Researcher: The target is acylphosphatase: MKAVHIIVHGVVQGVGFRYFVWRRARAYNIHGWVRNRPDGTVEILAQGEEGMLNEFIKEVKIGPPAAHVTRVDIQESSPDFTLNDFEIRF

The starting binder is a nanobody, numbered sequentially along its chain: EVQLVESGGGLVQPGGSLRLSCAASGRSFIVLAMGWYRQAPGKGRELVAGINAASGSTGYADSVKGRFTISRDNAKNTLYLQMNSLRPEDTAVYYCAFILVPADDPDGIDDDYWGQGTLVTVSS

Modelled complex:
Amino acid sequence: MKAVHIIVHGVVQGVGFRYFVWRRARAYNIHGWVRNRPDGTVEILAQGEEGMLNEFIKEVKIGPPAAHVTRVDIQESSPDFTLNDFEIRF
Amino acid sequence: EVQLVESGGGLVQPGGSLRLSCAASGRSFIVLAMGWYRQAPGKGRELVAGINAASGSTGYADSVKGRFTISRDNAKNTLYLQMNSLRPEDTAVYYCAFILVPADDPDGIDDDYWGQGTLVTVSS
Repeated sequence: MKAVHIIVHGVVQGVGFRYFVWRRARAYNIHGWVRNRPDGTVEILAQGEEGMLNEFIKEVKIGPPAAHVTRVDIQESSPDFTLNDFEIRF
Repeated sequence: EVQLVESGGGLVQPGGSLRLSCAASGRSFIVLAMGWYRQAPGKGRELVAGINAASGSTGYADSVKGRFTISRDNAKNTLYLQMNSLRPEDTAVYYCAFILVPADDPDGIDDDYWGQGTLVTVSS
């Protein structure tokens, strides 16, 4: 079990990014959440099996068709075992 | 096209109760998240309570824990906030918010939808 905290920069809000991330997280069995930050970035907490998490991160760096990702900041974090699904948050 | 209609606000004495309702209507959509916010005069909008549409998990601001209960009726796309033991500091305009995405569109663009607000005044 590995966990990461991700901040996605670019044209990433209002482009379907949260829904894209939610769908991909389910495909890779990733638990955590995604939200829009007031500064225009997208924040993700993602945890799962390391190989699947790495594939999930690759897709986040691409984003949905309408997005334009310019930078992705990734930090390792401690797994939170109370997270048993992937959620879109405010 | 998507409409959120809040109701249930009003004037109430300290210690009283109110129940807010918010109904979402319009075209076919998937509900991703739901919540109640409030904005007191001269302050920013703050999250009061939220519920995740998939898991049903709830969260509350510390200032309302034990007094407010968020709930939903998924068949009606309706969100509720039961407010008990009301205090003067709960006075604010309360807004419901939904995160929605068009149904049956895998490339759908999710967006935040806000009601127009309902005023709650707690005063003796």

Modeller: All the structures and binding effects we discuss are inferred by computation, not observed in experiments.

Researcher: The first trial is G35W, in the binder's CDR1. Is it a stronger binder, a weaker one, or no change?

Modeller: A weaker binder, by prediction. G35 only grazes the target's F90. Tryptophan packs against target R89 and F90, but binder A33 loses its own contact with F90. Although binder L32 and D107 pick up target W22 and P65, the large ring probably disturbs the fit around F90. The starting design remains the baseline.

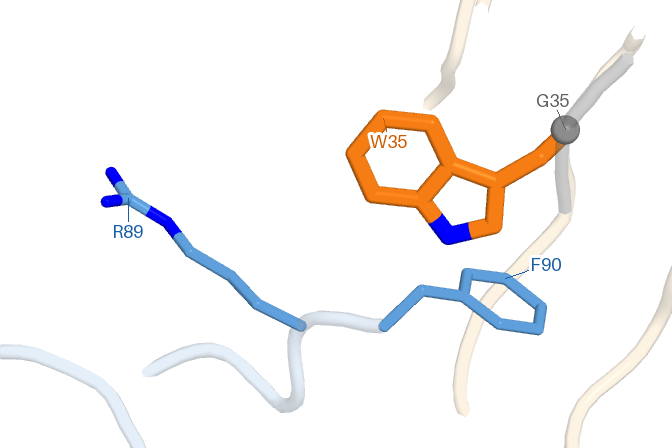
G35W beside target R89 and F90, with the old side chain gray, the new one orange and target residues blue. In every panel, a dashed line is a polar contact in that particular model; some don't hold up in repeat predictions, and the text doesn't count them.

Researcher: Would A54F, in CDR2, hurt how the binder sticks to the target?

Modeller: No, it is predicted to help. Alanine just brushes target D85, whereas phenylalanine reaches W22 on the target's helix, and binder D107 gains contact with target P65. Covering one aromatic ring with another plausibly explains the gain. A54F joins the baseline.

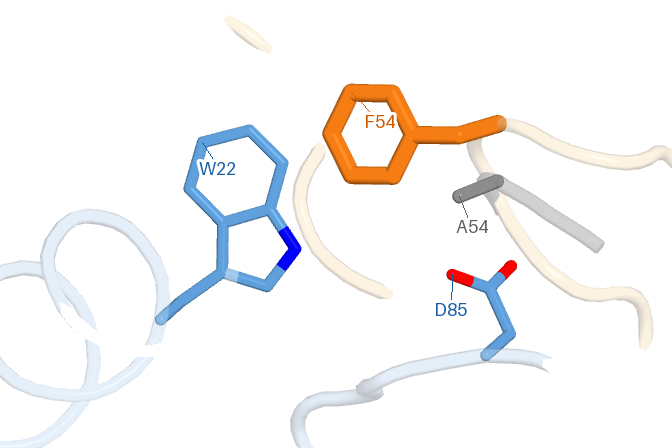
A54F with target W22 and D85.

Researcher: Claim: G108W/I109L, both in CDR3, binds about as well as the baseline. True or false?

Modeller: False; it is predicted to bind worse. Tryptophan lies against target Y19 and R23, where glycine made little contact. Leucine keeps isoleucine's contact with target V15 but loses G16. The backbone hydrogen bond from binder P106 to R23 also goes, as does D107's contact with P65. This trial alone cannot assign blame, and neither mutation is kept.

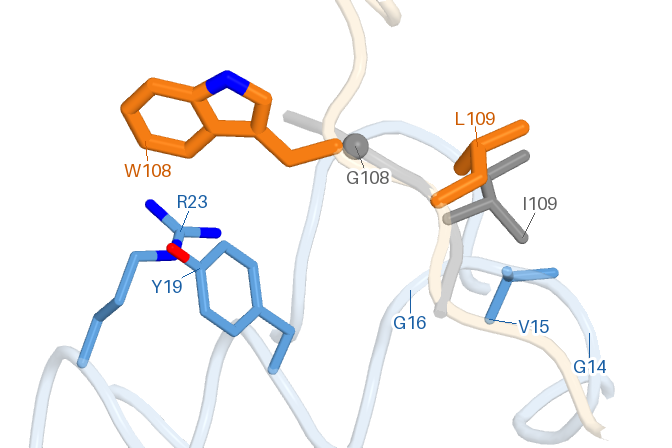
G108W/I109L with target G14, V15, G16, Y19 and R23.

Researcher: Predict the effect of I109L alone on complex formation.

Modeller: Complex formation is predicted to be strongly disfavoured. Again the residue holds target V15 but lets go of G16, and binder P106 and D107 lose their contacts. Leucine is as large as isoleucine but branches farther from the backbone, so shape seems to matter against this target loop. I109 stays.

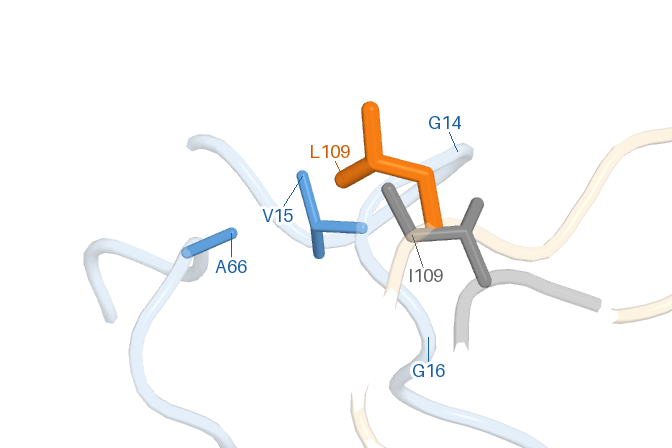
I109L with target G14, V15, G16 and A66.

Researcher: Can G108W alone be regarded as beneficial?

Modeller: No, it is predicted to be about neutral. The ring gains packing on target Y19 and R23, while the binder gives up P106's hydrogen bond, D107's contact with P65 and I109's with G16. Gains and losses may cancel, and the baseline is unchanged. This points to leucine as the liability in the pair.

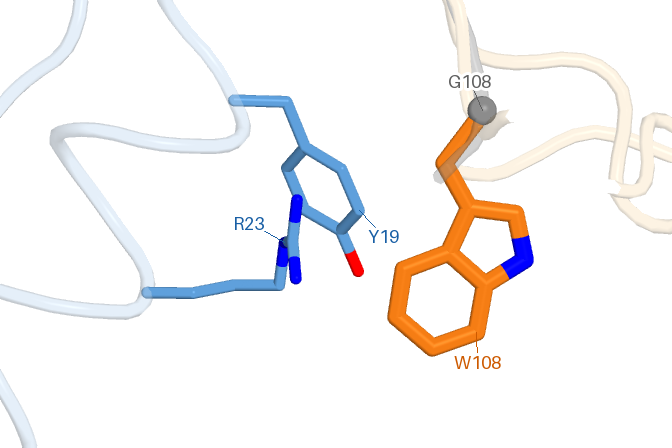
G108W with target Y19 and R23.

Researcher: How would V101L, in CDR3, change engagement with the target?

Modeller: It is predicted to weaken it. Both side chains rest on target Y19, but with leucine, binder D110 stops packing against target R18 and D107 leaves P65. The longer side chain may nudge CDR3 out of position, so valine is retained.

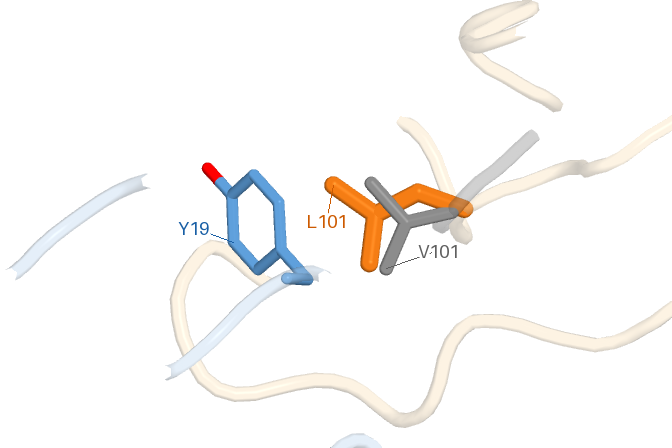
V101L with target Y19.

Researcher: Where does the CDR3 pair P102Y/G108W belong: stronger, weaker or unchanged?

Modeller: Stronger, in the prediction. W108 makes the same trade as before, gaining target Y19 and R23 at the expense of contacts from binder P106, D107 and I109. Neither proline nor tyrosine at 102 touches the target consistently, so the contacts don't explain the gain. Since G108W alone was neutral, Y102 seems to contribute, perhaps through loop shape, though it may need W108 to do so. Both enter the baseline.

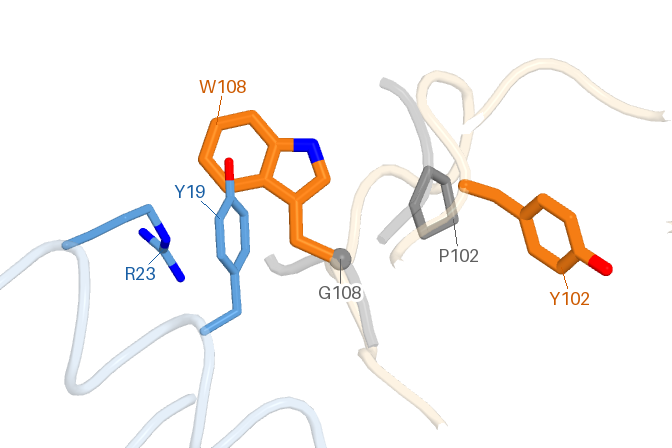
P102Y/G108W with target Y19 and R23.

Researcher: On this new baseline, would I109L hurt binding?

Modeller: Yes, it's predicted to hurt. Isoleucine and leucine both pack on target V15 here, so the contacts reveal no cause. Leucine falls short even with no G16 contact to lose, which again suggests a preference for isoleucine's shape. It is dropped.

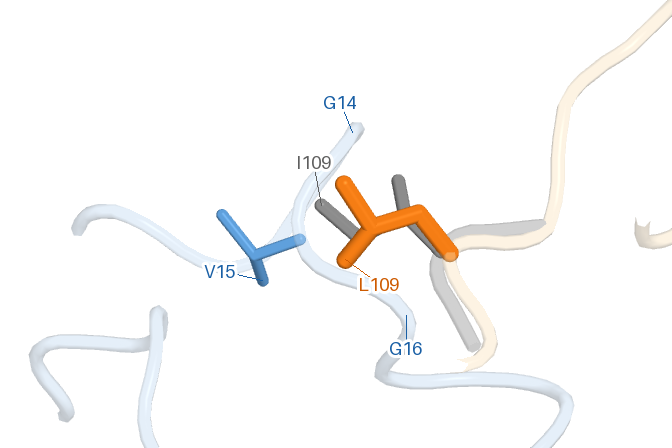
I109L with target G14, V15 and G16.

Researcher: True or false: N52K, in CDR2, binds about as well as the baseline.

Modeller: False; the variant is expected to bind worse. Asparagine sits against E87 on a target strand. Lysine keeps that contact and forms salt bridges to target D85 and E87, which looks attractive. Those may not repay the cost of immobilising a long side chain and stripping water from the charges. N52 stays.

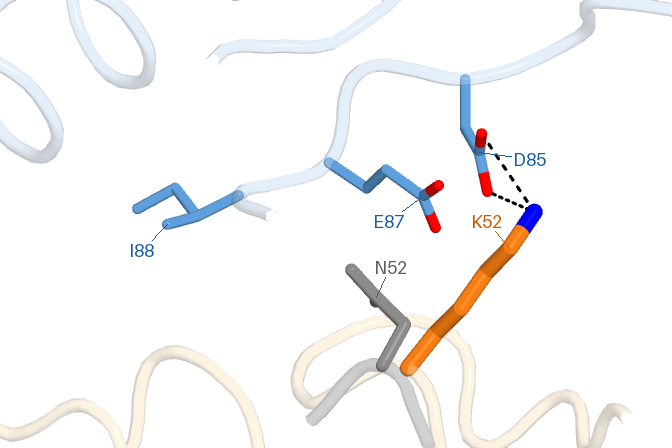
N52K with target D85, E87 and I88.

Researcher: What do you predict for complex formation with I109A?

Modeller: It should be heavily disfavoured. Alanine still reaches target V15, and binder D110 even gains hydrogen bonds to the backbone of target F17 and R18. But a methyl group buries far less hydrophobic surface than isoleucine, and that loss probably dominates. The baseline holds.

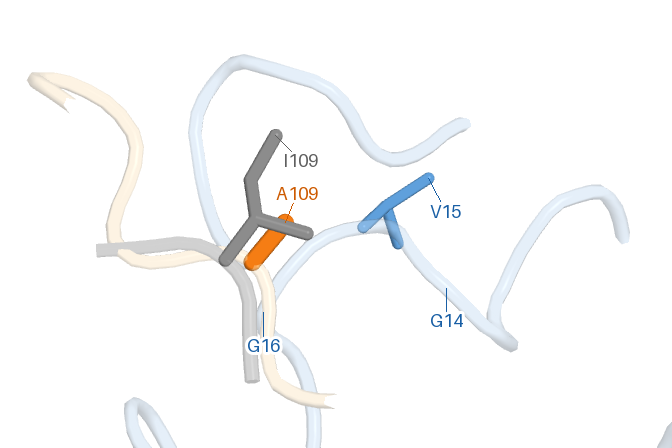
I109A with target G14, V15 and G16.

Researcher: Is F98M/V101N, in CDR3, beneficial for engagement?

Modeller: No, it is predicted to be severely detrimental. In the baseline, F98 skims target F90 and V101 packs on target Y19. The variant has no reliable modelled placement, so its contacts are unknown. Losing an aromatic ring or putting a polar amide beside Y19 could each be responsible. Neither is carried forward.

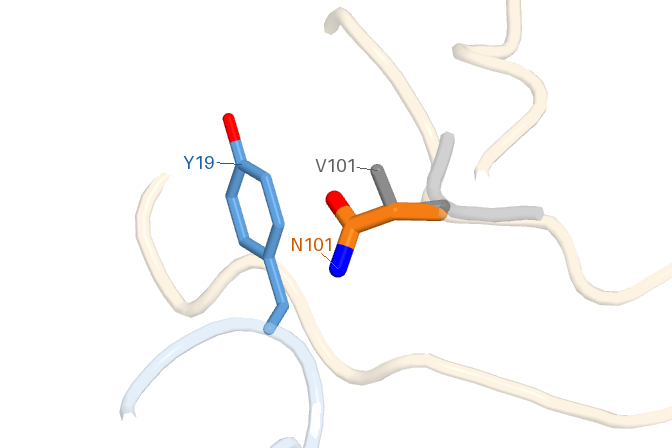
V101N, from F98M/V101N, with target Y19.

Researcher: How would F98Y change engagement?

Modeller: It leaves predicted engagement essentially unchanged. Tyrosine, like phenylalanine, hardly meets target F90. The ring is preserved and the added hydroxyl appears tolerated, but with no clear gain the baseline keeps F98.

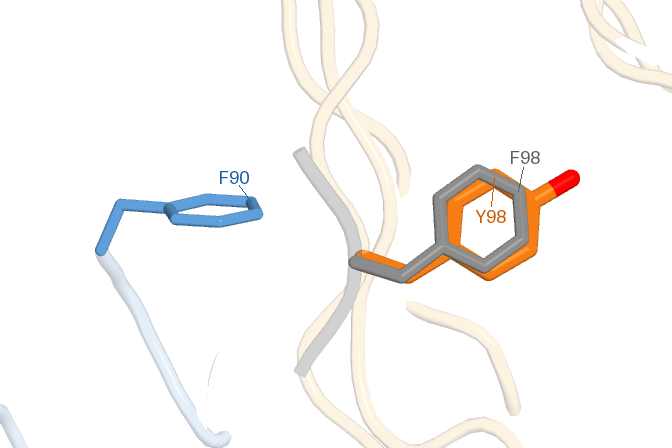
F98Y with target F90.

Researcher: Sort D110N, in CDR3: stronger binder, weaker binder or no change?

Modeller: A much weaker binder, as computed. Aspartate forms a salt bridge with target R18, hydrogen-bonds to the backbone of Y19 and packs against G16 and Y19. With asparagine, no dependable complex emerges. The two are nearly the same size, so the negative charge is probably what counts, suiting both the arginine and the backbone amides near the start of the helix. D110 stays.

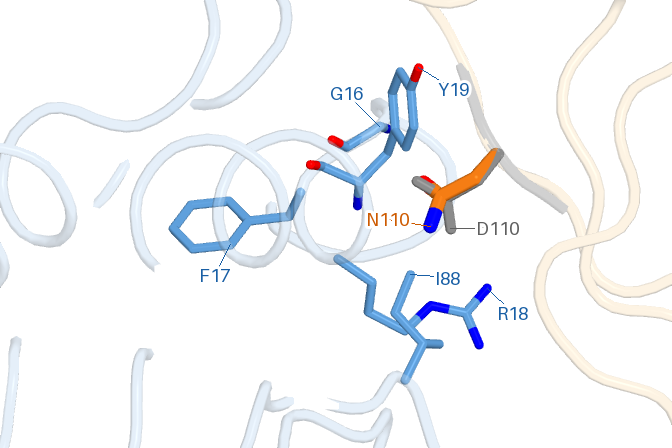
D110N with target G16, F17, R18, Y19 and I88.

Researcher: Would N52I hurt the binder's hold on the target?

Modeller: Yes, it's predicted to hurt badly. Isoleucine contacts target E87 just as asparagine does, so the contacts alone don't account for it. A branched hydrophobic group may sit poorly beside that carboxylate. Taken with the lysine result, this suggests a compact polar residue fits best, and N52 remains.

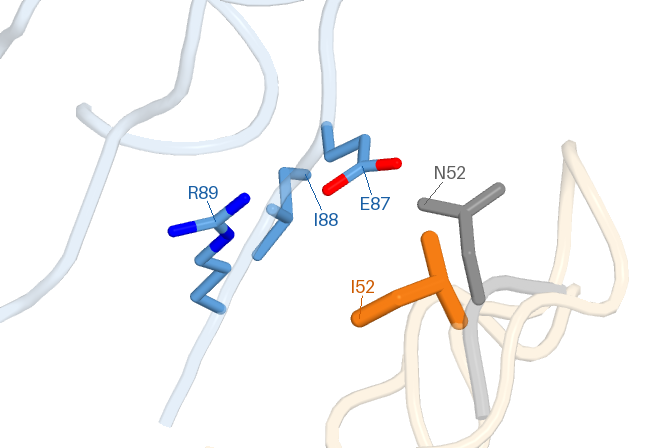
N52I with target E87, I88 and R89.

Researcher: Claim: I99L, in CDR3, and the baseline bind about equally. True or false?

Modeller: False; predicted binding is far worse. I99 nestles among target R18, I88 and F90, spanning the helix and the end of the chain. With leucine, the binder cannot be placed with confidence. I infer a tight site where hydrophobicity is not enough without the matching shape. I99 is kept.

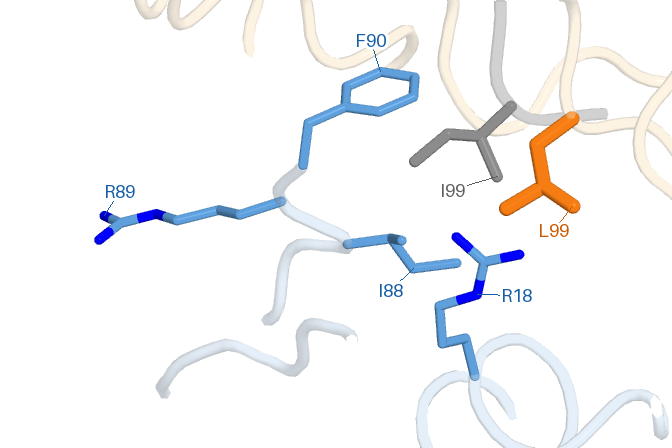
I99L with target R18, I88, R89 and F90.

Researcher: Predict the outcome of I99E on complex formation.

Modeller: It is predicted to be sharply disfavoured, again without a trustworthy bound arrangement. Glutamate could in principle pair with target R18, but it would replace isoleucine's hydrophobic packing with a charge beside I88 and F90, which is probably costly. The baseline stands.

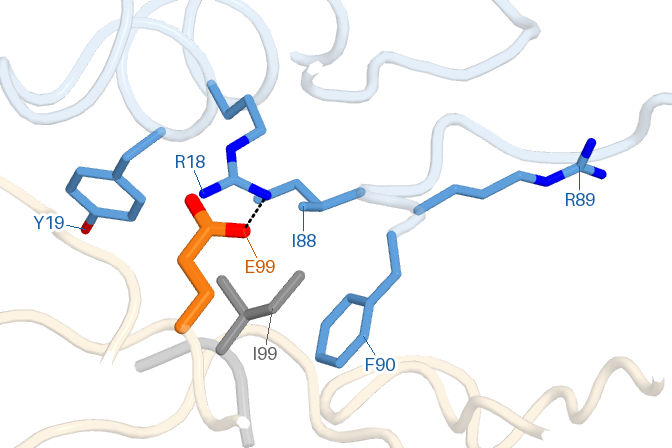
I99E with target R18, Y19, I88, R89 and F90.

Researcher: Can D111Y, in CDR3, be regarded as beneficial?

Modeller: Yes, it is predicted to be beneficial. Both aspartate and tyrosine only graze target R18, and the contact changes are next door. Binder D110 gives up its packing and backbone hydrogen bond with Y19, and bonds to the backbone of target G16 and R18 instead. The benefit may therefore be indirect, through how D110 is seated. D111Y joins the baseline.

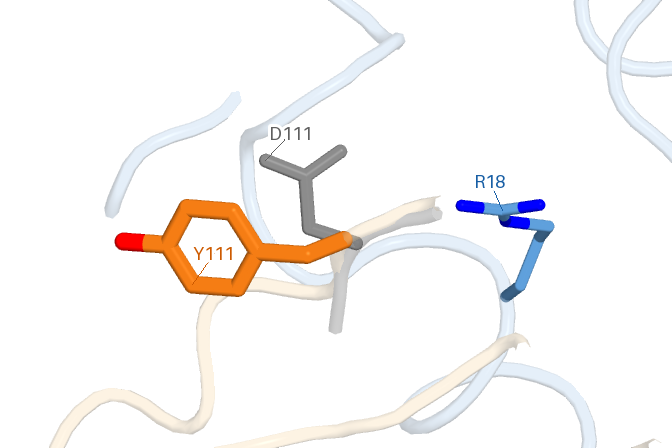
D111Y with target R18.

Researcher: Which design is best overall?

Modeller: The one carrying A54F/P102Y/G108W/D111Y, which has a confidently modelled interface and is predicted to bind far better than the start: EVQLVESGGGLVQPGGSLRLSCAASGRSFIVLAMGWYRQAPGKGRELVAGINAFSGSTGYADSVKGRFTISRDNAKNTLYLQMNSLRPEDTAVYYCAFILVYADDPDWIDYDYWGQGTLVTVSS

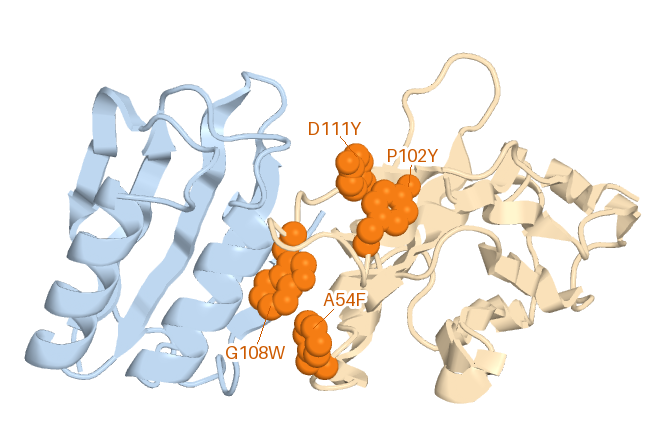
The whole final complex, with the target pale blue, the binder pale orange and side chains that differ from the start as orange spheres.

Researcher: So what does this target want from a binder?

Modeller: The predictions favour a CDR3 closely fitted around target R18. That means aspartate at binder 110, pairing with the arginine and the nearby backbone, alongside a salt bridge from D112. They favour branching next to the backbone at the hydrophobic contacts: I99 against target R18, I88 and F90, V101 against Y19, and I109 against V15. Binder L32 also covers Y19 and I88, while A33, Y37 and A97 surround F90.

The computed gains come from aromatic residues. F54 covers target W22, and Y111 seems to act indirectly. Y102 helps in the company of W108, which lies on Y19 and R23 but is neutral alone. Facing target E87, the small polar N52 is preferred.

The predictions argue against leucine at 99, 101 or 109, shrinking 109, putting a negative charge at 99, neutralising 110, tryptophan at 35, and lysine or isoleucine at 52. Here, extra contacts or salt bridges do not by themselves mean better predicted binding.